Scientist: The target is a ribonuclease III domain-containing protein from Methanomethylophilus alvi, and the binder is a 93-residue minibinder.

Target sequence: MEKRRIIEKMKQLAELIHYNPGDITHLANAMCVNVLDNGNTSNKEYYNGSLATLGDTVLKMIITEKLYLEGKDRGDITINKSDIEKNTTLHLKTLKYNIQSFAYNDQYFFDEAPQHLQLPNPGHDIYIEAIIGAIYLDRGLKYCKNWIESSELVSI

Starting binder: SKEEKIKDKLFDLGVAVNIVGTKEKDGKKIGIYQVLAVDREAEEEREFFIEFPASSLYEALKKIYDFIKKKGLNPSLDEMRDILKELEELENQ

The two are predicted to dock like this:
């Protein structure tokens, strides 16, 4: 896969999501769905999976901080955090903004194969969490928090 | 646009719709639609992802509406029906 084409597509994605990158390679890593060889053919892992785990952690911390500063008690924080973190909401947002079309592997970009939909199914749809991880690594927690609070991709 | 407003209404109901490709069939363009529908009223949230060809947004939503109704999913059927009626009127213009 040509690196220049990846960077070009990631610049388009960054513009779409209102993210001003310093190092765009983190965003490229977030959209990479190369299969990792883990010896288990029935439970595939993808390159962007660990970045999605990081992004999930960052998101949870930011939500919890916001609710604490709003004066919510323990029970309210638990309830509201659960609603915002629902994977189904993130899956709906991914499809709404066509985020999955920017995904790629070592062979093709997923928006270049309209006759065969090879987009990851909803159970693999971790792109928004991976993007959060990428933004955090690139610009740090304060920028990431401001981005999340203004983003249409994440409802907090 | 009216189409964008309808997609926003669908999103509030837990339905996301996107066109990811086109193909020709019998000399006509047919869109390849991806639809994600979430049933938030079930005891556990369930989601259904389907991909199918359709000639319009109206046809695509009618297929997902019929699927939701067949599965017995609640509670968006009445609001979906109203949206389908609005889309039908738009396509007849």
């Amino acid at each position: 896969m040509e690196k220049r084409r990846i960077i070009e597509k990631m610049k388009q994605l960054a513009e779409l999501i209102h993210y001003n990158p310093g190092d765009i390679t983190h965003l490229a890593n977030a959209m990479c769905v190369n299969v990792l060889d883990n010896g288990n053919t029935s439970n595939k892992e993808y390159y962007n999976g660990s970045l999605a785990t990081l992004g999930d952690t960052v998101l949870k911390m930011i939500i919890t901080e916001k609710l604490y500063l709003e004066g919510k008690d323990r029970g309210d924080i638990t309830i509201n955090k659960s609603d915002i973190e629902k994977n189904t909401t993130l899956h709906l947002k991914t499809l709404k903004y066509n985020i999955q079309s920017f995904a790629y592997n070592d062979q093709y970009f997923f928006d270049e194969a309209p006759q065969h939909l090879q987009l990851p199914n909803p159970g693999h749809d971790i792109y928004i969490e991976a993007i959060i991880g990428a933004i955090y690594l690139d610009r740090g927690l304060k920028y990431c928090k401001n981005w999340i609070e203004s983003s249409e991709l994440v409802s907090i | 646009s009216k189409e964008e407003k309808i997609k926003d209404k669908l999103f509030d109901l837990g339905v996301a719709v996107n066109i990811v490709g086109t193909k020709e069939k019998d000399g006509k363009k047919i869109g390849i639609y991806q639809v994600l529908a979430v049933d938030r009223e079930a005891e556990e949230e369930r989601e259904f992802f389907i991909e199918f060809p359709a000639s319009s947004l109206y046809e695509a939503l009618k297929k997902i509406y019929d699927f939701i109704k067949k599965k017995g999913l609640n509670p968006s059927l009445d609001e979906m029906r109203d949206i389908l009626k609005e889309l039908e009127e738009l396509e007849n213009q």

Where do they meet?

Colleague: The binder's three-stranded sheet and first helix cover a largely helical target surface around His91, Leu92, Leu95 and Lys96. All structures and outcomes here come from computational prediction of the interface, not from measurement.

Scientist: What does Asn18Ser do? In the binder's first strand, Asn18 touches and hydrogen-bonds to target Asn98.

Colleague: It scores above the start and becomes the baseline. Serine keeps that bond, adds one to target Gln100 and meets Leu95, so a smaller polar group seems to fit better.

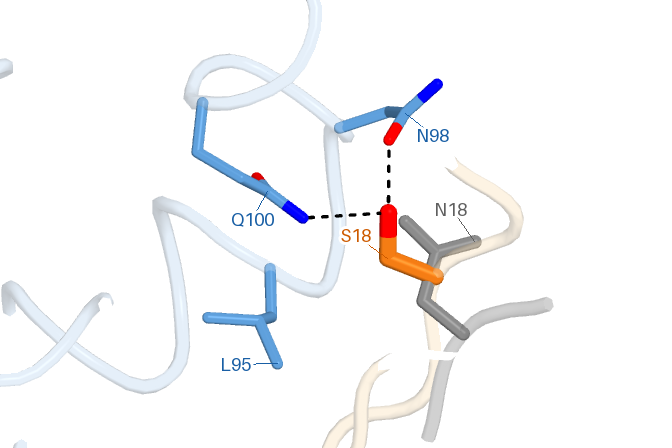
Asn18Ser near target Leu95, Asn98 and Gln100, with the old side chain gray, the new orange and the target blue. The close-ups each come from a single predicted structure, whose polar contacts are dashed; the text counts only contacts that most of the models share.

Scientist: And Phe11Asp/Ser18His/Gln34Gly/Phe49Ile? Besides Ser18's contacts, helical Phe11 lies against target Leu92, Lys93 and Lys96, Gln34 bonds to Gln100, and Phe49 touches Pro122.

Colleague: This design scores far below the baseline, with no reliable placement on the target. Disturbing both packing and hydrogen bonds may be too much.

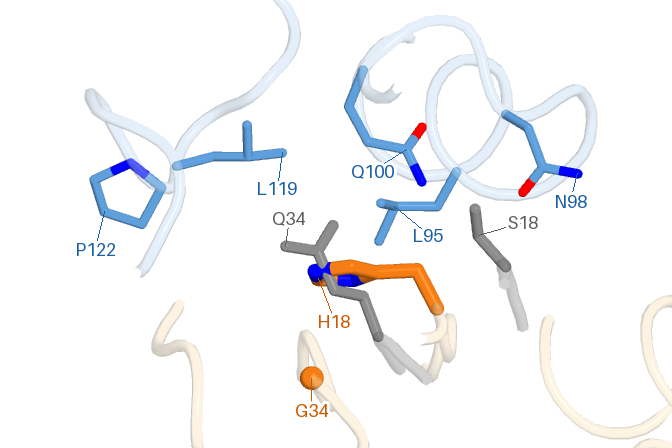
Ser18His and Gln34Gly near target Leu95, Asn98 and Gln100.

Scientist: What about Phe49Tyr/Glu51Ser, in the third strand? Phe49 rests on target Pro122, while Glu51 grazes Gln115 and Leu119.

Colleague: The pair is predicted to be helpful and is carried forward. Tyr49 stays on Pro122, Ser51 brushes Gln115, and binder Val20 and Gln34 gain contact with target Asp111 and Pro122, respectively. A ring with a hydroxyl may suit this polar edge, though either edit could be responsible.

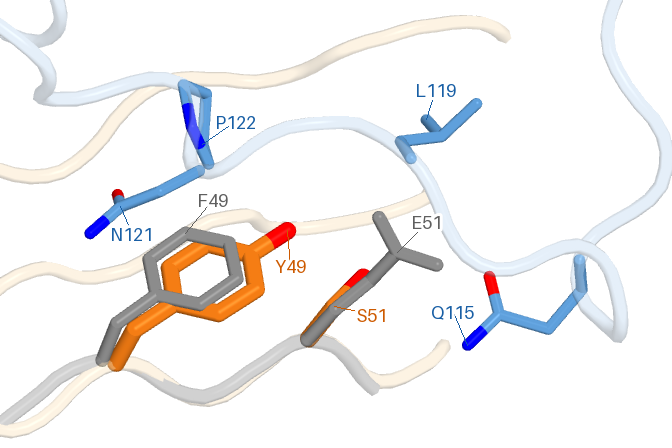
Phe49Tyr and Glu51Ser near target Gln115, Leu119 and Pro122.

Scientist: Take Phe11Ser/Ala16Asn/Val20Thr/Tyr49Val. Phe11 and Ala16 touch target Leu92, Val20 meets Ser101 and Asp111, and Tyr49 covers Pro122.

Colleague: It scores far below the baseline, and its docking is uncertain. Losing two rings while adding polar groups probably weakens the packing.

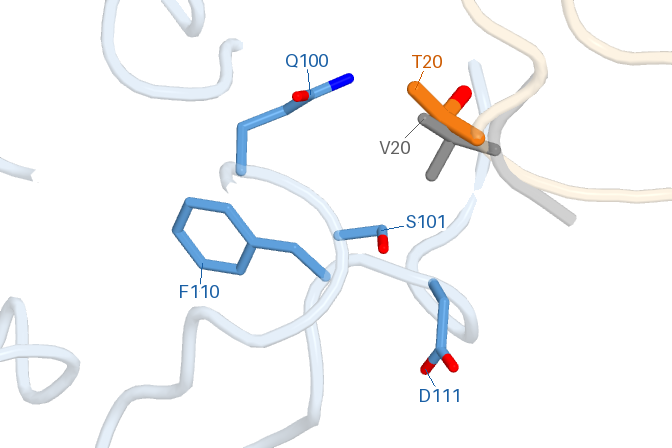
Val20Thr, overlaid on the earlier pose, near target Ser101 and Asp111.

Scientist: How does Phe11Met/Val35Phe/Val38Tyr/Glu47Tyr fare? Apart from Phe11's patch, Val35 grazes target Leu95, Val38 touches Thr88 and Leu92, and Glu47 lies against Thr88 and bonds to His91.

Colleague: These edits are predicted to be very harmful, leaving no dependable pose. Three new rings could crowd the sheet.

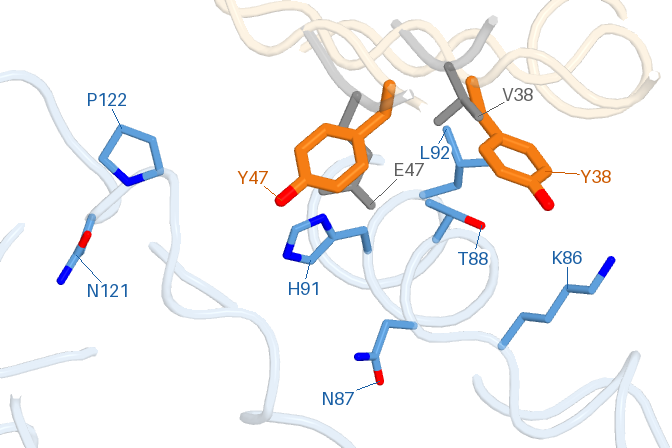
Glu47Tyr and Val38Tyr near target Thr88, His91 and Leu92.

Scientist: And Phe11Arg/Glu47Asp, at the contacts with target Leu92 and His91?

Colleague: The design lands far below the baseline, without a credible pose. Arginine would bring positive charge beside two target lysines, and aspartate may fall short of His91.

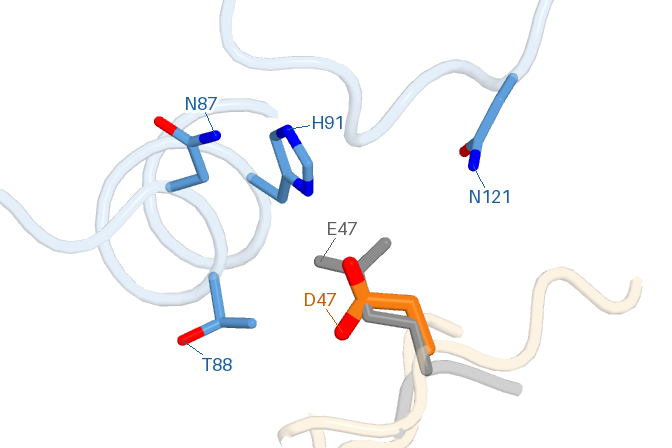
Glu47Asp, overlaid on the earlier pose, near target Thr88 and His91.

Scientist: What of Ser18Asn/Glu47Met? Ser18 bonds to target Asn98 and Gln100, and Glu47 to His91.

Colleague: Together they are predicted to be very harmful. Asn18 keeps only the Asn98 bond, and Met47 touches Thr88 and His91 without bonding. Binder Val20 also leaves target Ser101 and Asp111. Packing apparently cannot replace those hydrogen bonds.

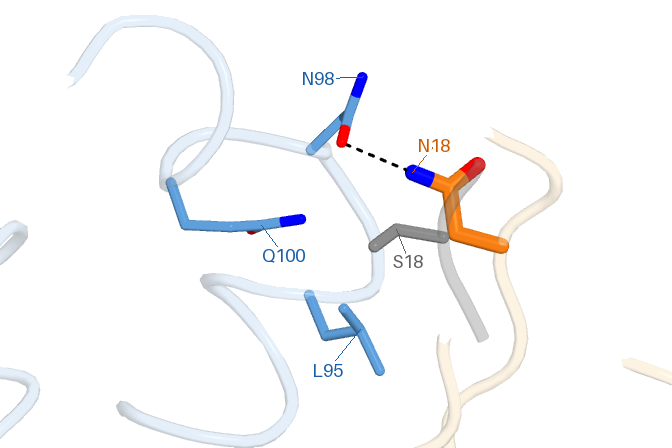
Ser18Asn near target Leu95, Asn98 and Gln100.

Scientist: Consider Phe11Glu/Tyr49Ile, replacing the rings on target Leu92 and Pro122.

Colleague: That scores far below the baseline and cannot be placed with confidence. Glutamate might pair with the target's lysines, but would cover their carbon chains and Leu92 poorly.

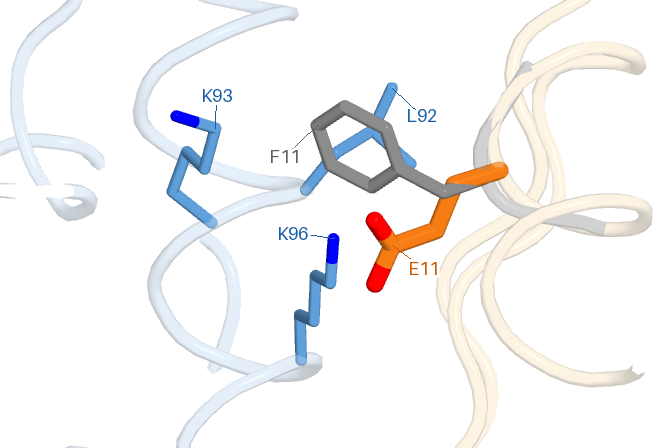
Phe11Glu, overlaid on the earlier pose, near target Leu92, Lys93 and Lys96.

Scientist: And Phe11Tyr/Ala16Val/Glu47Asp/Tyr49Pro? The first two positions touch target Leu92, the others His91 and Pro122.

Colleague: The set is predicted to be very harmful, and no clear pose emerges. Proline lacks a backbone NH and could disrupt the third strand, though no edit is isolated.

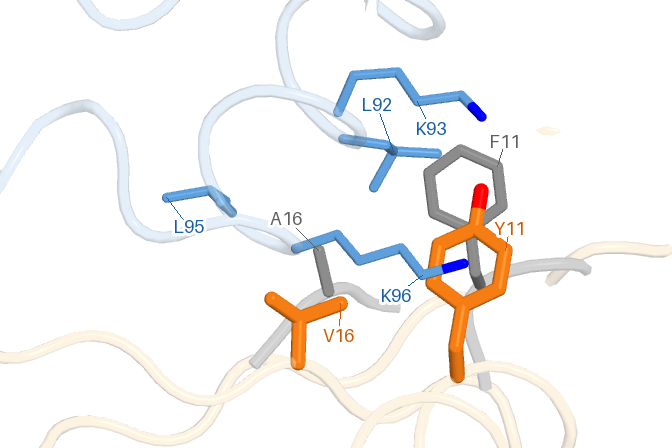
Phe11Tyr and Ala16Val near target Leu92, Leu95 and Lys96.

Scientist: What happens with Asp8Leu/Val20Phe? Asp8, in the first helix, forms a salt bridge with target Lys96, and Val20 touches Ser101 and Asp111.

Colleague: It scores far below the baseline. Leu8 hardly reaches Lys96, while Phe20 lies against Gln100 and Ser101, without Asp111. The lost charge pair, the extra bulk or both could be responsible.

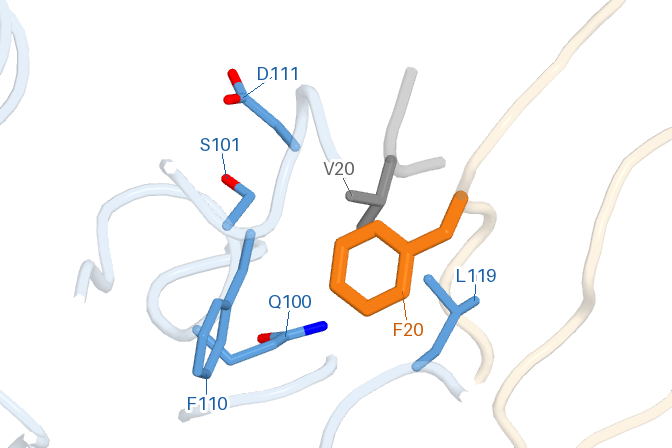
Val20Phe near target Gln100, Ser101 and Asp111.

Scientist: How about Phe11Lys/Ser18Glu/Gln34Glu/Val35Ile? Phe11 covers target Leu92, Ser18 and Gln34 both bond to Gln100, and Val35 skims Leu95.

Colleague: This is predicted to be very harmful, with the binder's position unresolved. The two glutamates may repel each other, and Lys11 would face the target's lysines.

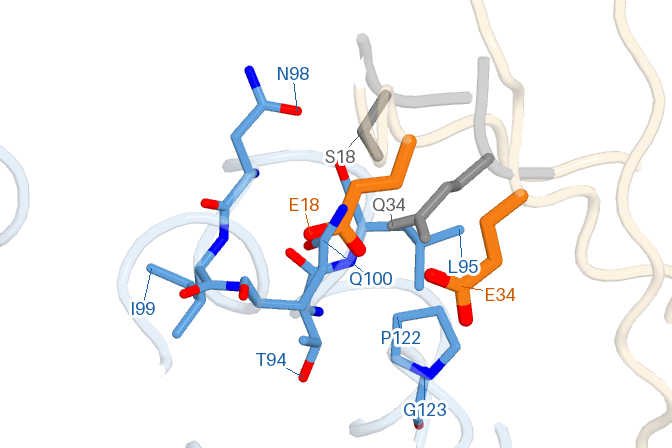
Gln34Glu and Ser18Glu, overlaid on the earlier pose, near target Asn98 and Gln100.

Scientist: And Glu47Gln alone, where glutamate touches target Thr88 and bonds to His91?

Colleague: It scores below the baseline. Glutamine keeps the His91 bond but loses Thr88, and binder Gln34 leaves target Pro122. Looser packing or the missing charge may matter in this setting.

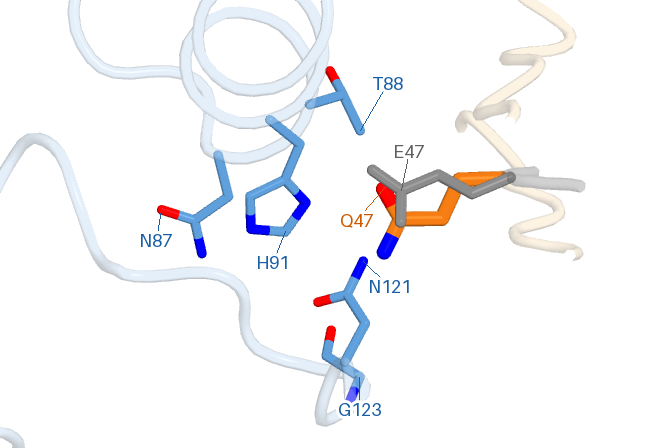
Glu47Gln near target Thr88 and His91.

Scientist: What about Phe11Tyr/Tyr49Met, at the rings on target Leu92 and Pro122?

Colleague: The pair is predicted to be harmful. Tyr11 preserves the Leu92, Lys93 and Lys96 contacts, but Met49 moves to Asn121, and binder Val20 loses Ser101 and Asp111. That suggests, without proving, that position 49 accounts for the drop.

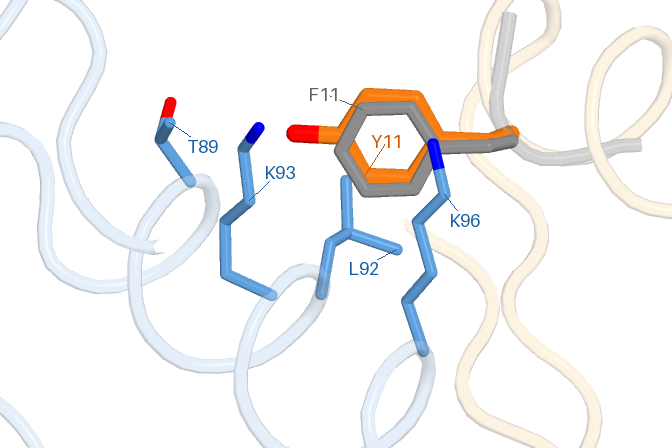
Phe11Tyr near target Leu92, Lys93 and Lys96.

Scientist: And Glu45Gln/Glu47Asp? Glu45, in a loop, bonds to target Thr88, and Glu47 to His91.

Colleague: This design scores far below the baseline. Gln45 keeps its bond, whereas Asp47 has no lasting target contact. Being one carbon shorter probably matters, even with the same charge.

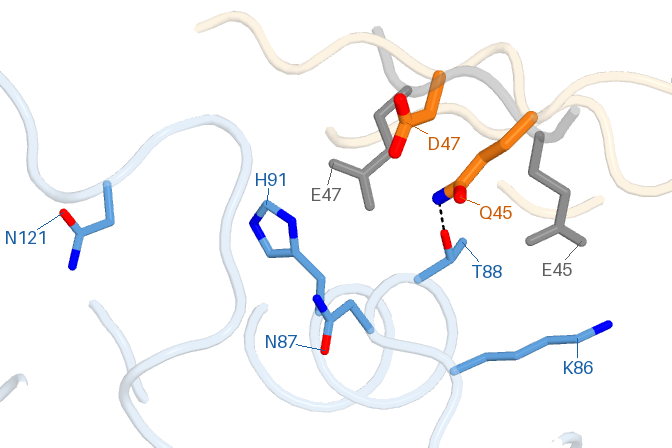
Glu47Asp and Glu45Gln near target Thr88 and His91.

Scientist: Take Val38Ser/Phe52His. Val38 sits against target Thr88 and Leu92, while Phe52 only brushes Gln115.

Colleague: They are predicted to be very harmful, giving no trustworthy pose. Serine would leave Leu92 less covered, and histidine might disturb the binder's own packing.

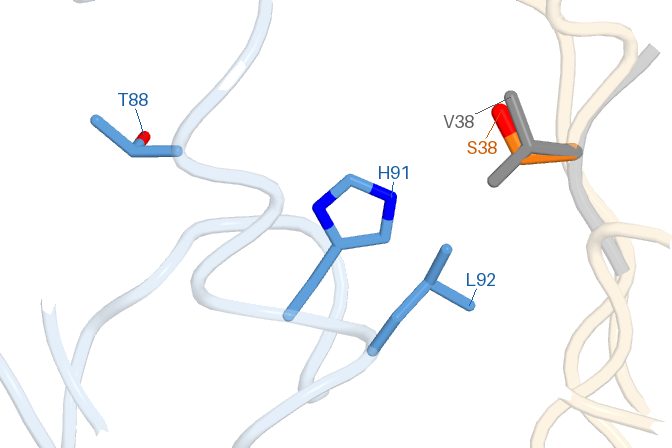
Val38Ser near target Thr88, His91 and Leu92.

Scientist: What does Leu36Tyr do? In the second strand, Leu36 touches target His91 and Leu92.

Colleague: It scores below the baseline. Tyrosine adds contact with Leu95, but the binder shifts. Its Arg40 reaches target Lys86 and Leu92, while Ser18 loses both hydrogen bonds. The larger ring seems to gain local contact at the expense of the overall fit.

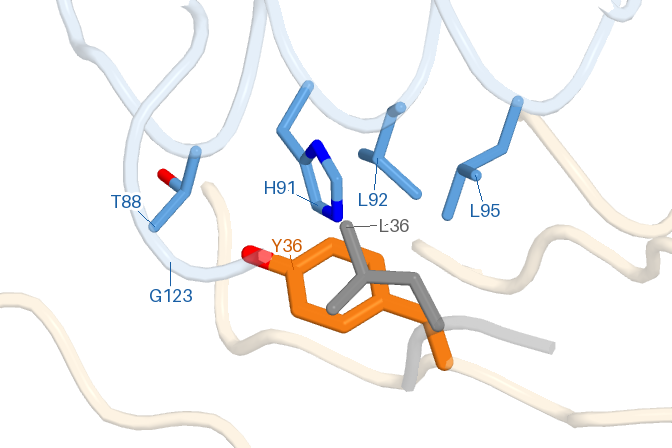
Leu36Tyr near target His91, Leu92 and Leu95.

Scientist: And Gly14Asn/Val15Ile/Gly21Ser/Glu47Gln? Gly14 and Val15 graze target Leu92, Gly21 grazes Asp111, and Glu47 meets Thr88 and His91.

Colleague: The combination scores above the baseline and replaces it. Asn14 and Ile15 remain peripheral, Ser21 settles against Asp111, and Gln47 both touches Thr88 and bonds to His91. New bonds join binder Ile19's backbone to target Asn98, and binder Arg40 to Thr88. Since Glu47Gln alone is predicted to be harmful, its companions probably compensate or change how it sits.

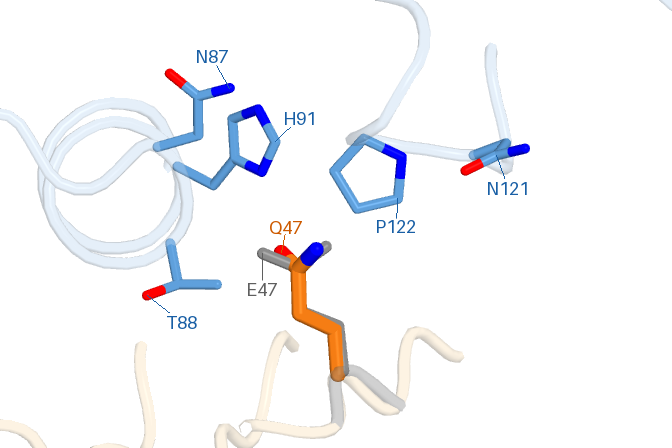
Glu47Gln near target Thr88 and His91.

Scientist: What about Ala37Val/Ser55Glu, in the second strand and a loop? Neither residue holds a steady target contact.

Colleague: They are predicted to be helpful and are kept. Neither new side chain engages the target, though binder Ser51 gains a bond to target Gln115 and binder Tyr49 loses one to Leu119's backbone. The contacts don't explain the gain; valine's preference for strands might contribute.

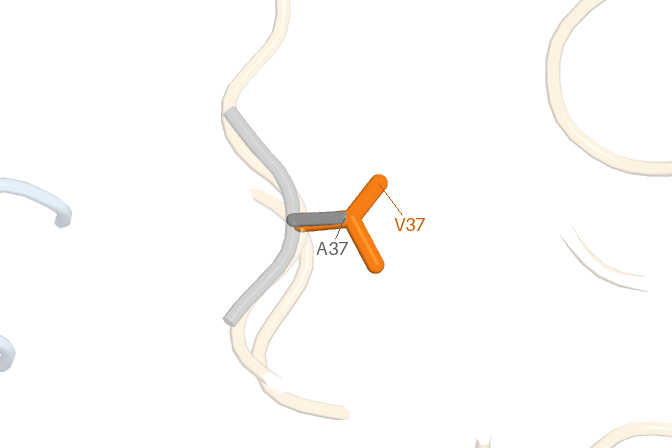
Ala37Val, with no target residue near enough to draw.

Scientist: Which design is best overall?

Colleague: That one, which scores far above the start with a confidently predicted interface. It carries Gly14Asn/Val15Ile/Asn18Ser/Gly21Ser/Ala37Val/Glu47Gln/Phe49Tyr/Glu51Ser/Ser55Glu.

Final binder: SKEEKIKDKLFDLNIAVSIVSTKEKDGKKIGIYQVLVVDREAEEERQFYISFPAESLYEALKKIYDFIKKKGLNPSLDEMRDILKELEELENQ

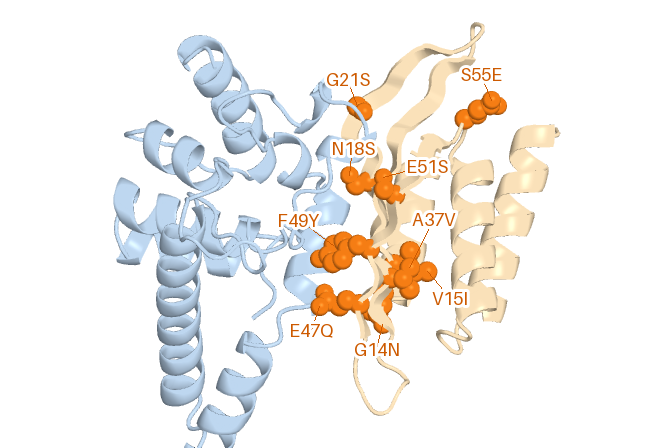
The final complex, with the target pale blue, the binder pale orange and side chains differing from the start as orange spheres.

Scientist: So what does this target want?

Colleague: The predictions favor nonpolar cover around target Leu92, from binder Phe11, Ala16, Leu36 and Val38, with Asp8 pairing with target Lys96. Phe11 is never edited alone, so the case for a ring there is suggestive.

Around that center, they favor hydrogen bonds of suitable reach: a small Ser18 for target Asn98 and Gln100, Gln34 for Gln100, and glutamate or, in the right setting, glutamine at 47 for His91. At the edge, binder Val20 and Ser21 meet target Asp111, Ser51 bonds to Gln115, and Tyr49 ends up bonding to Asp125.

They argue against a bulky ring at binder position 36 and, on evidence from combined edits, against rings at 20 or 38, charged or small polar residues at 11, shortening 47 and removing the ring at 49.